# A nanobody against an integrase DNA-binding domain

Exposed leucines lay beside charged side chains at this site, spread over a helix, a loop and a short strand. A binder had to cover the hydrophobic surface while leaving nearby polar groups with partners or water. The target was an integrase DNA-binding domain-containing protein from Hyphomicrobiales, possibly one domain of it.

Target sequence: MPNIYLTDTFVRTVRCPADKDQIIYWDNPVSPDGKVRHGAVGGLGLRVTARGNKSFVHAYAFNGERRRKALGAAGVLNVGSARLAVLERERKLGEGSDPDTDERELTVRDAIDRYWSTHIC

Starting nanobody: QVQLQESGGGLVQAGGSLRLSCAASGNIFSSDIMGWYRQAPGKERELVAGITSGGITNYADSVKGRFTISRDNAKNTVYLQMNSLKPEDTAVYYCAVDRFGSDDDGLAIAYWGQGTQVTVSS

Predicted complex (target, then binder):
Amino acid sequence: MPNIYLTDTFVRTVRCPADKDQIIYWDNPVSPDGKVRHGAVGGLGLRVTARGNKSFVHAYAFNGERRRKALGAAGVLNVGSARLAVLERERKLGEGSDPDTDERELTVRDAIDRYWSTHIC
Amino acid sequence: QVQLQESGGGLVQAGGSLRLSCAASGNIFSSDIMGWYRQAPGKERELVAGITSGGITNYADSVKGRFTISRDNAKNTVYLQMNSLKPEDTAVYYCAVDRFGSDDDGLAIAYWGQGTQVTVSS
């Protein structure tokens, strides 16, 4: 799996190799040119399909299970915002939280739980 | 649905300072990322600074040490303190919120403000 220091220029210009249906480029401080750069985030990838679709993904482990979650299209996110997203998700993982828990569902469930605990039917 | 309102732009001499503010109306989720982008004439929009609800930040290399992003989660407001301004900082500055898990495919969507002009004269 190719490792590269992601840049917005690379995201704009990269194409999937002709012999593959898709490829993921993993963010890494060391590029093929050997230069070390700061700010790369482990677990961040750029998925590029043969059709030219580009999306950022987060590969991580939670409770012994390996996961890969699509974050957003490269046109919506850029490298900077994708790195921030992965860093915040890794912060939640470090606290033992599942970063893929739907906040809308948690908000509704939390409101229902508070209602029942304060207003016994 | 998030609505964003920027303020604080204007004309300033090189070496001067400005503080941009962006107030978000509507709910802001803890997974939302708030940030500032800019677009100069004839150029693509670029991320200037971003901040998570947990206080994790990043900056474009061109603004590091000069700009500071901060976020007041209770007020759903993000700020950009811009010091030591240079003529190349001249652009329309946009506030943005990236919201994850929001479209039909569970992917991020972005909400944008209308922008505020910053002009730095030499």
């Amino acid at each position: 799996m190719p490792n590269i220091y992601l840049t917005d220029t690379f995201v704009r210009t990269v194409r999937c190799p002709a012999d593959k249906d898709q490829i993921i480029y993993w963010d890494n401080p060391v590029s093929p040119d050997g230069k070390v750069r700061h700010g790369a985030v482990g677990g961040l990838g750029l998925r590029v399909t043969a059709r030219g679709n580009k999306s950022f993904v987060h590969a991580y482990a939670f409770n012994g299970e390996r996961r890969r979650k699509a974050l957003g299209a490269a046109g919506v996110l850029n490298v900077g915002s994708a790195r921030l997203a992965v860093l915040e998700r890794e912060r939640k993982l470090g606290e033992g939280s599942d970063p893929d828990t739907d906040e809308r569902e948690l908000t509704v469930r939390d409101a229902i739980d508070r209602y029942w605990s304060t207003h016994i039917c | 649905q998030v609505q964003l309102q920027e303020s604080g732009g204007g004309l300033v001499q090189a070496g001067g300072s400005l503080r941009l503010s962006c107030a978000a109306s509507g709910n802001i989720f803890s997974s939302d990322i708030m940030g500032w982008y800019r677009q100069a004439p004839g150029k693509e929009r670029e991320l200037v600074a971003g901040i998570t609800s947990g206080g994790i930040t990043n900056y474009a290399d061109s603004v590091k040490g000069r700009f500071t992003i901060s976020r007041d989660n209770a007020k759903n407001t993000v700020y950009l303190q811009m010091n030591s301004l240079k003529p190349e900082d001249t652009a329309v500055y946009y506030c943005a919120v990236d919201r994850f898990g929001s479209d039909d495919d569970g992917l991020a969507i972005a909400y944008w403000g209308q922008g505020t002009q910053v002009t730095v004269s030499s």

All structures and binding changes here were computed from predicted interfaces, and none was measured. Numbering runs sequentially along each chain, not by an antibody scheme. Each trial altered the best design so far, called the template.

## CDR2 and the target helix

Trial 1 combined G to S at position 54, D to I at 98 and S to L at 102. Relative to the starting design, predicted affinity was raised. In CDR2, G54 had only grazed target E88 and R91, whereas S54 hydrogen-bonded to both and packed against R91. A hydroxyl can donate and accept, which plausibly suited this acid and base pair, although binder S53 lost its own bond to E88. In CDR3, I98 gave up the contact D98 had made with target L77, and L102 gained one with target R104. No replacement could be credited alone, and all three entered the template.

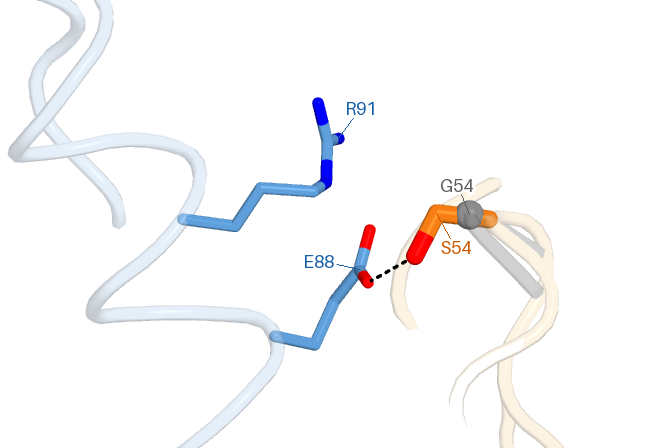
G to S at position 54 beside target E88 and R91, with the old side chain gray, the new one orange and target residues blue. Dashes in these pictures mark polar contacts in a single prediction; the discussion ignores those that don't recur across predictions.

In trial 2, S to R at position 54 with N to D at 58 was a major setback for predicted binding. The complex could not be modelled with confidence. Arginine may have been too long and too positive beside target R91. Binder N58 had rested on target L84 and hydrogen-bonded to the backbone of G80, and aspartate lacks its amide donor. The template was kept.

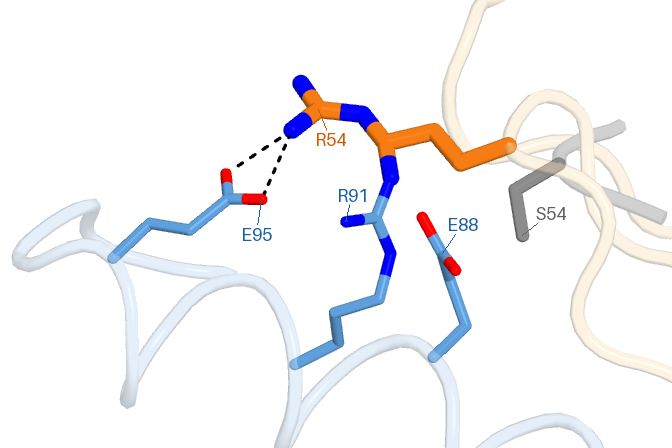
S to R at position 54, with target E88, R91 and E95.

## CDR1, CDR3 and the flanks of the site

Trial 3, with S to G at position 54, L to R at 102 and L to P at 107, appeared to compromise modelled binding severely and was dropped. G54 lost the bonds to target E88 and R91. R102 only brushed target K69, E103 and R104, where leucine had packed against R104, and P107 no longer reached target G72. Binder F100 also left target L71, so the losses spanned both sides of the interface.

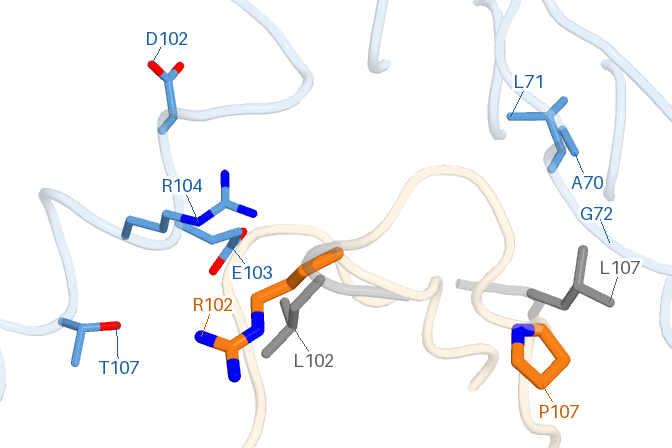
L to R at position 102 and L to P at 107, with target residues including G72, E103 and R104.

Trial 4 made S to I at position 30 and T to N at 52. Predicted affinity fell far below the template's, and neither was retained. In CDR1, I30 traded serine's hydrogen bonds to target E103 for a backbone bond to target L106 and packing on L106 and A111. In CDR2, threonine's methyl and hydroxyl had matched a mixed patch, packing on target L84 and E88 and bonding to E88. N52 scarcely reached either. The new peripheral contacts apparently did not repay these losses.

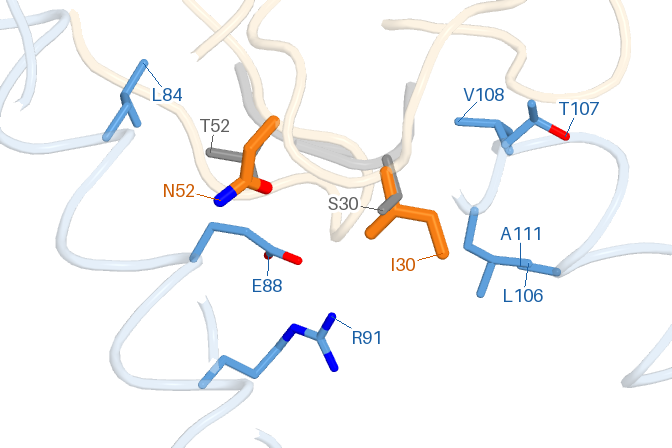
S to I at position 30 and T to N at 52, with target residues including L84, E88, L106 and A111.

In trial 5, F to D at position 29 with I to Q at 98 was an improvement for predicted binding. Q98 packed against target L77, which isoleucine had hardly reached, and framework Y37 gained a hydrogen bond to target N78. The longer, unbranched glutamine may have fitted this loop better. D29 lost phenylalanine's contact with target E103, and binder S30 lost its backbone bond there, suggesting that these contacts were dispensable. Both replacements joined the template.

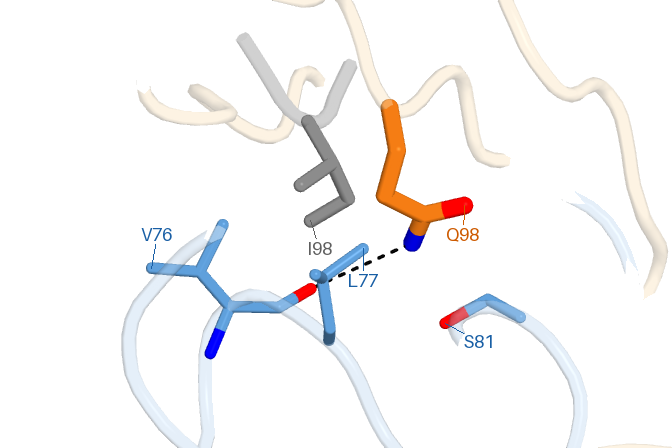
I to Q at position 98, with target V76, L77 and S81.

Trial 6 paired L to I at position 102 with A to E at 110, which appeared to compromise modelled binding and was not kept. Neither the template's L102 nor I102 held a steady target contact. E110 packed on target V76, which alanine had only skimmed, perhaps at the cost of placing a charge against a hydrophobic group. Binder Q98 gained a bond to target S81, and the backbone bond to target L71 passed from binder A108 to G101. These mixed changes did not clearly explain the decline.

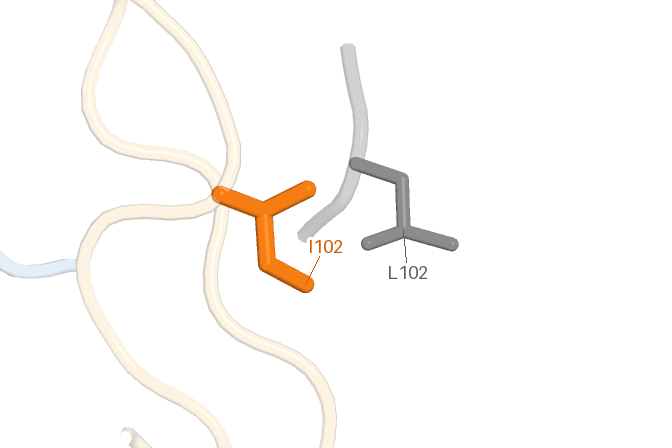
L to I at position 102, with the old binder laid onto the new pose and no target residue close enough to draw.

Trial 7 brought together F to D at position 100, L to F at 102 and G to P at 106. Computed affinity was sharply lowered, with no reliable pose, and the template stood. Binder F100 had covered target L71, L77 and A85, a hydrophobic patch poorly suited to a short carboxylate. Proline could also have distorted CDR3 where G106 skirted target K69 and L71. F102 replaced a residue with no steady contact.

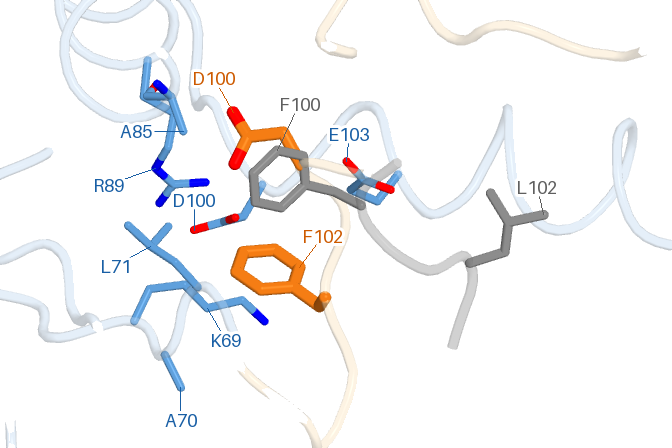
L to F at position 102 and F to D at 100, laid onto the earlier pose, with target residues including L71, A85 and E103.

In trial 8, S to K at position 30 with D to N at 105 was a large setback for predicted binding and was discarded. No dependable pose emerged. Binder S30 had lightly touched target E88 and K92, so lysine might have met a like charge. Binder D105 had made a backbone hydrogen bond to target K69, and asparagine would remove a potentially helpful negative charge near that lysine.

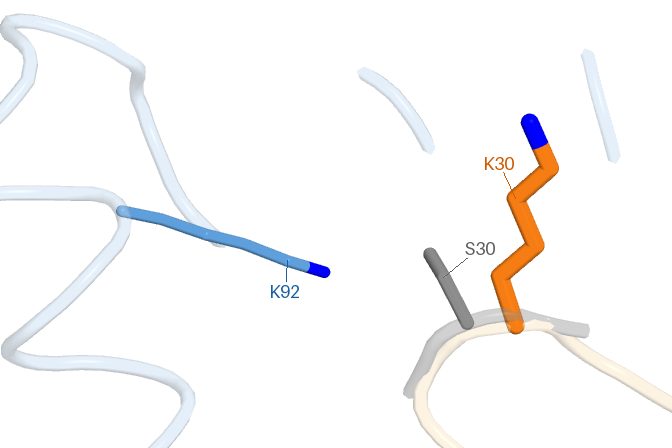
S to K at position 30, laid onto the earlier pose, with target K92.

## The helix face and its neighbours

Trial 9, I to N at position 56 with G to I at 106, appeared to weaken modelled binding greatly, and the template stayed. The binder could not be placed confidently. In CDR2, I56 had packed against target L87, a hydrophobic pairing that an amide would serve poorly. A branched residue at 106 may also have restricted the CDR3 backbone beside the target strand.

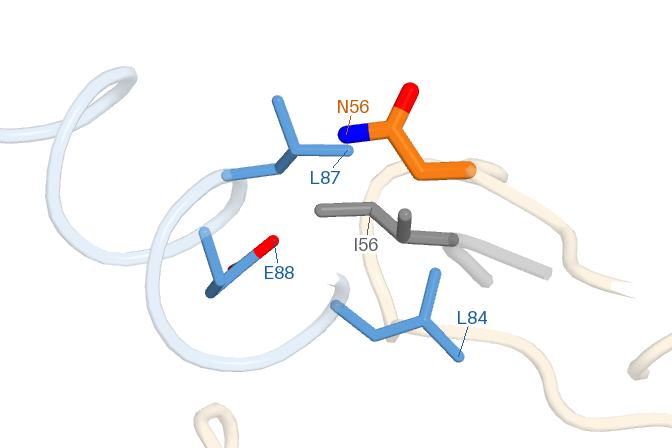
I to N at position 56, with target L84, L87 and E88.

Trial 10 tested S to D at position 54 and N to I at 58. Predicted affinity dropped steeply, the pose was uncertain, and both were set aside. Aspartate could pair with target R91 but would probably repel E88, whereas serine had bonded to both. Isoleucine might still cover target L84, but its side chain could not bond to the G80 backbone.

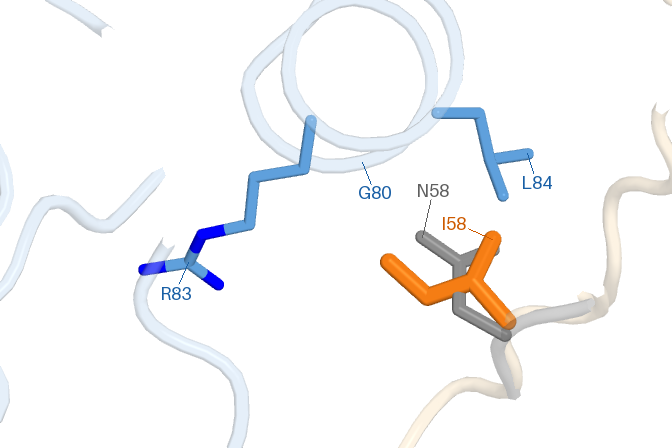
N to I at position 58, laid onto the earlier pose, with target G80, R83 and L84.

In trial 11, G to I at position 50, S to Y at 54 and G to E at 106 were together a severe setback for predicted binding, and none was adopted. No trustworthy pose was obtained. Each added bulk near the target: binder G50 had lain by L84, S54 against E88 and R91, and G106 by K69 and L71. Crowding was a plausible cause, though its location remained unresolved.

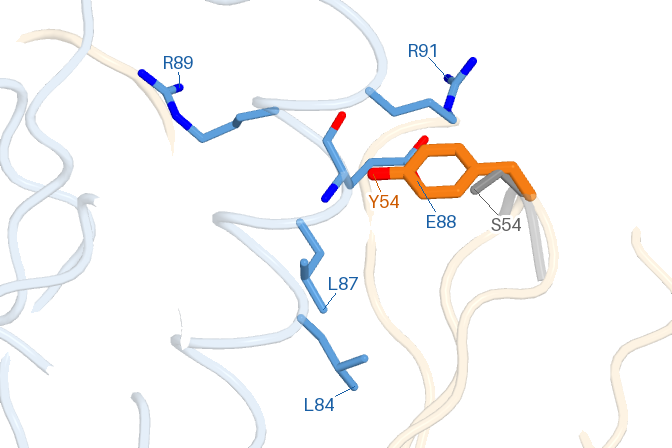
S to Y at position 54, laid onto the earlier pose, with target residues including L84, E88 and R91.

Trial 12, S to Q at position 54 with L to R at 102, appeared to compromise modelled binding heavily and left the template unchanged. Q54 packed on target E88 and R91 but bonded to neither, suggesting that polarity was insufficient without serine's short reach. Binder R102 merely grazed target D102, where leucine had made no steady contact. Binder Q98 and F100 both lost target L77.

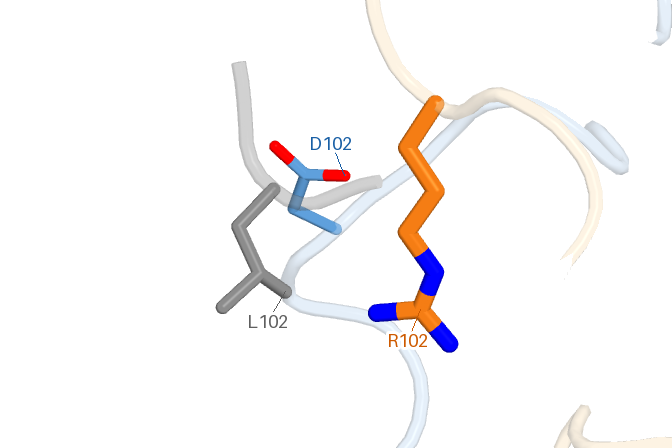
L to R at position 102, with the old binder laid onto the new pose and target D102 drawn.

Trial 13 combined S to R at position 54 with Q to I at 98. Computed affinity was greatly lowered, without a credible pose, and the pair was dropped. The replacements put at risk serine's bonds to target E88 and R91 and glutamine's packing on L77. Because an earlier template had tolerated I98, and R54 had also featured in trial 2, arginine was the likelier cause.

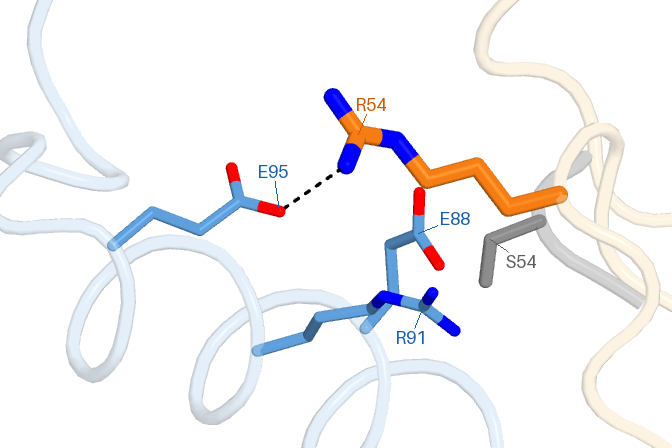
S to R at position 54, with target E88, R91 and E95.

## CDR3 along the target strand

In trial 14, D to Y at position 29 with F to Y at 100 was an improvement for predicted binding, and both entered the template. Neither residue at 29 had a steady target contact, and Y100 kept phenylalanine's packing on target L71, L77 and A85. The pose shifted, however. Binder G101 gained backbone hydrogen bonds with target K69 and L71, and Q98 exchanged packing on L77 for a bond to S81. The gain may have come from this reseating, although similar bonds had not sufficed in trial 6.

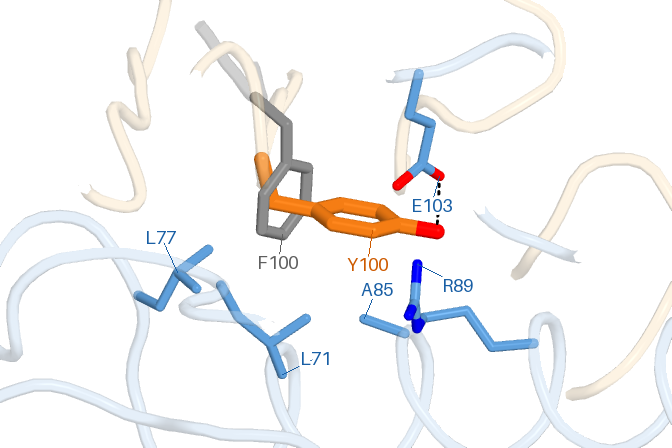
F to Y at position 100, with target residues including L71, L77 and A85.

Trial 15, G to S at position 101 with A to P at 110, appeared to compromise modelled binding drastically and was not carried forward. The pose became unreliable. Binder G101 had bonded to target K69 and L71 through its backbone, perhaps in a conformation that only glycine adopts easily. A110 had just touched target V76, and proline there could have bent CDR3.

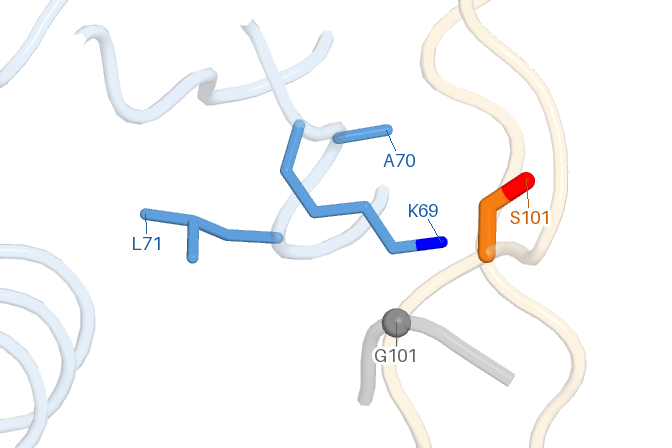
G to S at position 101, with target K69, A70 and L71.

## What the target wants

The best design came from trial 14, with a confidently modelled interface and far better predicted binding than the start. It carried five replacements: Y29, S54, Q98, Y100 and L102.

Final nanobody: QVQLQESGGGLVQAGGSLRLSCAASGNIYSSDIMGWYRQAPGKERELVAGITSSGITNYADSVKGRFTISRDNAKNTVYLQMNSLKPEDTAVYYCAVQRYGLDDDGLAIAYWGQGTQVTVSS

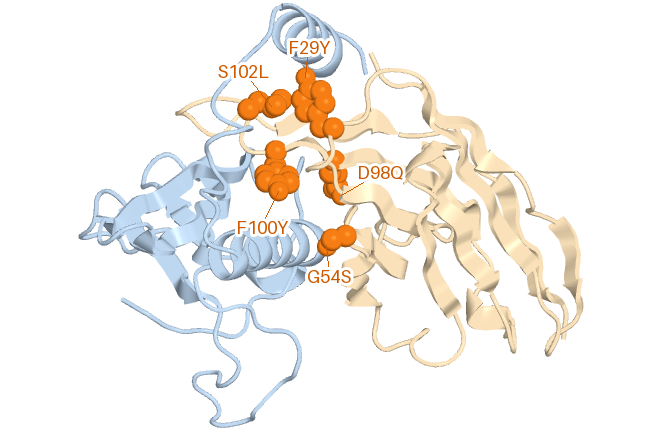
The whole final complex, with the target pale blue, the binder pale orange and side chains that differ from the start as orange spheres.

Because replacements were always grouped, preferences at single positions remained inferences. Against the target helix, the predictions favored small hydroxyl residues at binder 52 and 54 for E88 and R91, hydrophobic I33 and I56 for L84 and L87, and an amide at 58 for the G80 backbone. In CDR3, they favored an aromatic ring at 100 over target L71, L77 and A85, glutamine at 98 for S81 and the V76 backbone, and glycine at 101 against the strand. Framework Y37, E44 and L47 met target N78, R12 and G80, respectively, but were never varied.

The predictions disfavored combinations that put bulk or charge at binder 54, removed the ring at 100, replaced the glycines at 50, 101 or 106, or introduced proline into CDR3.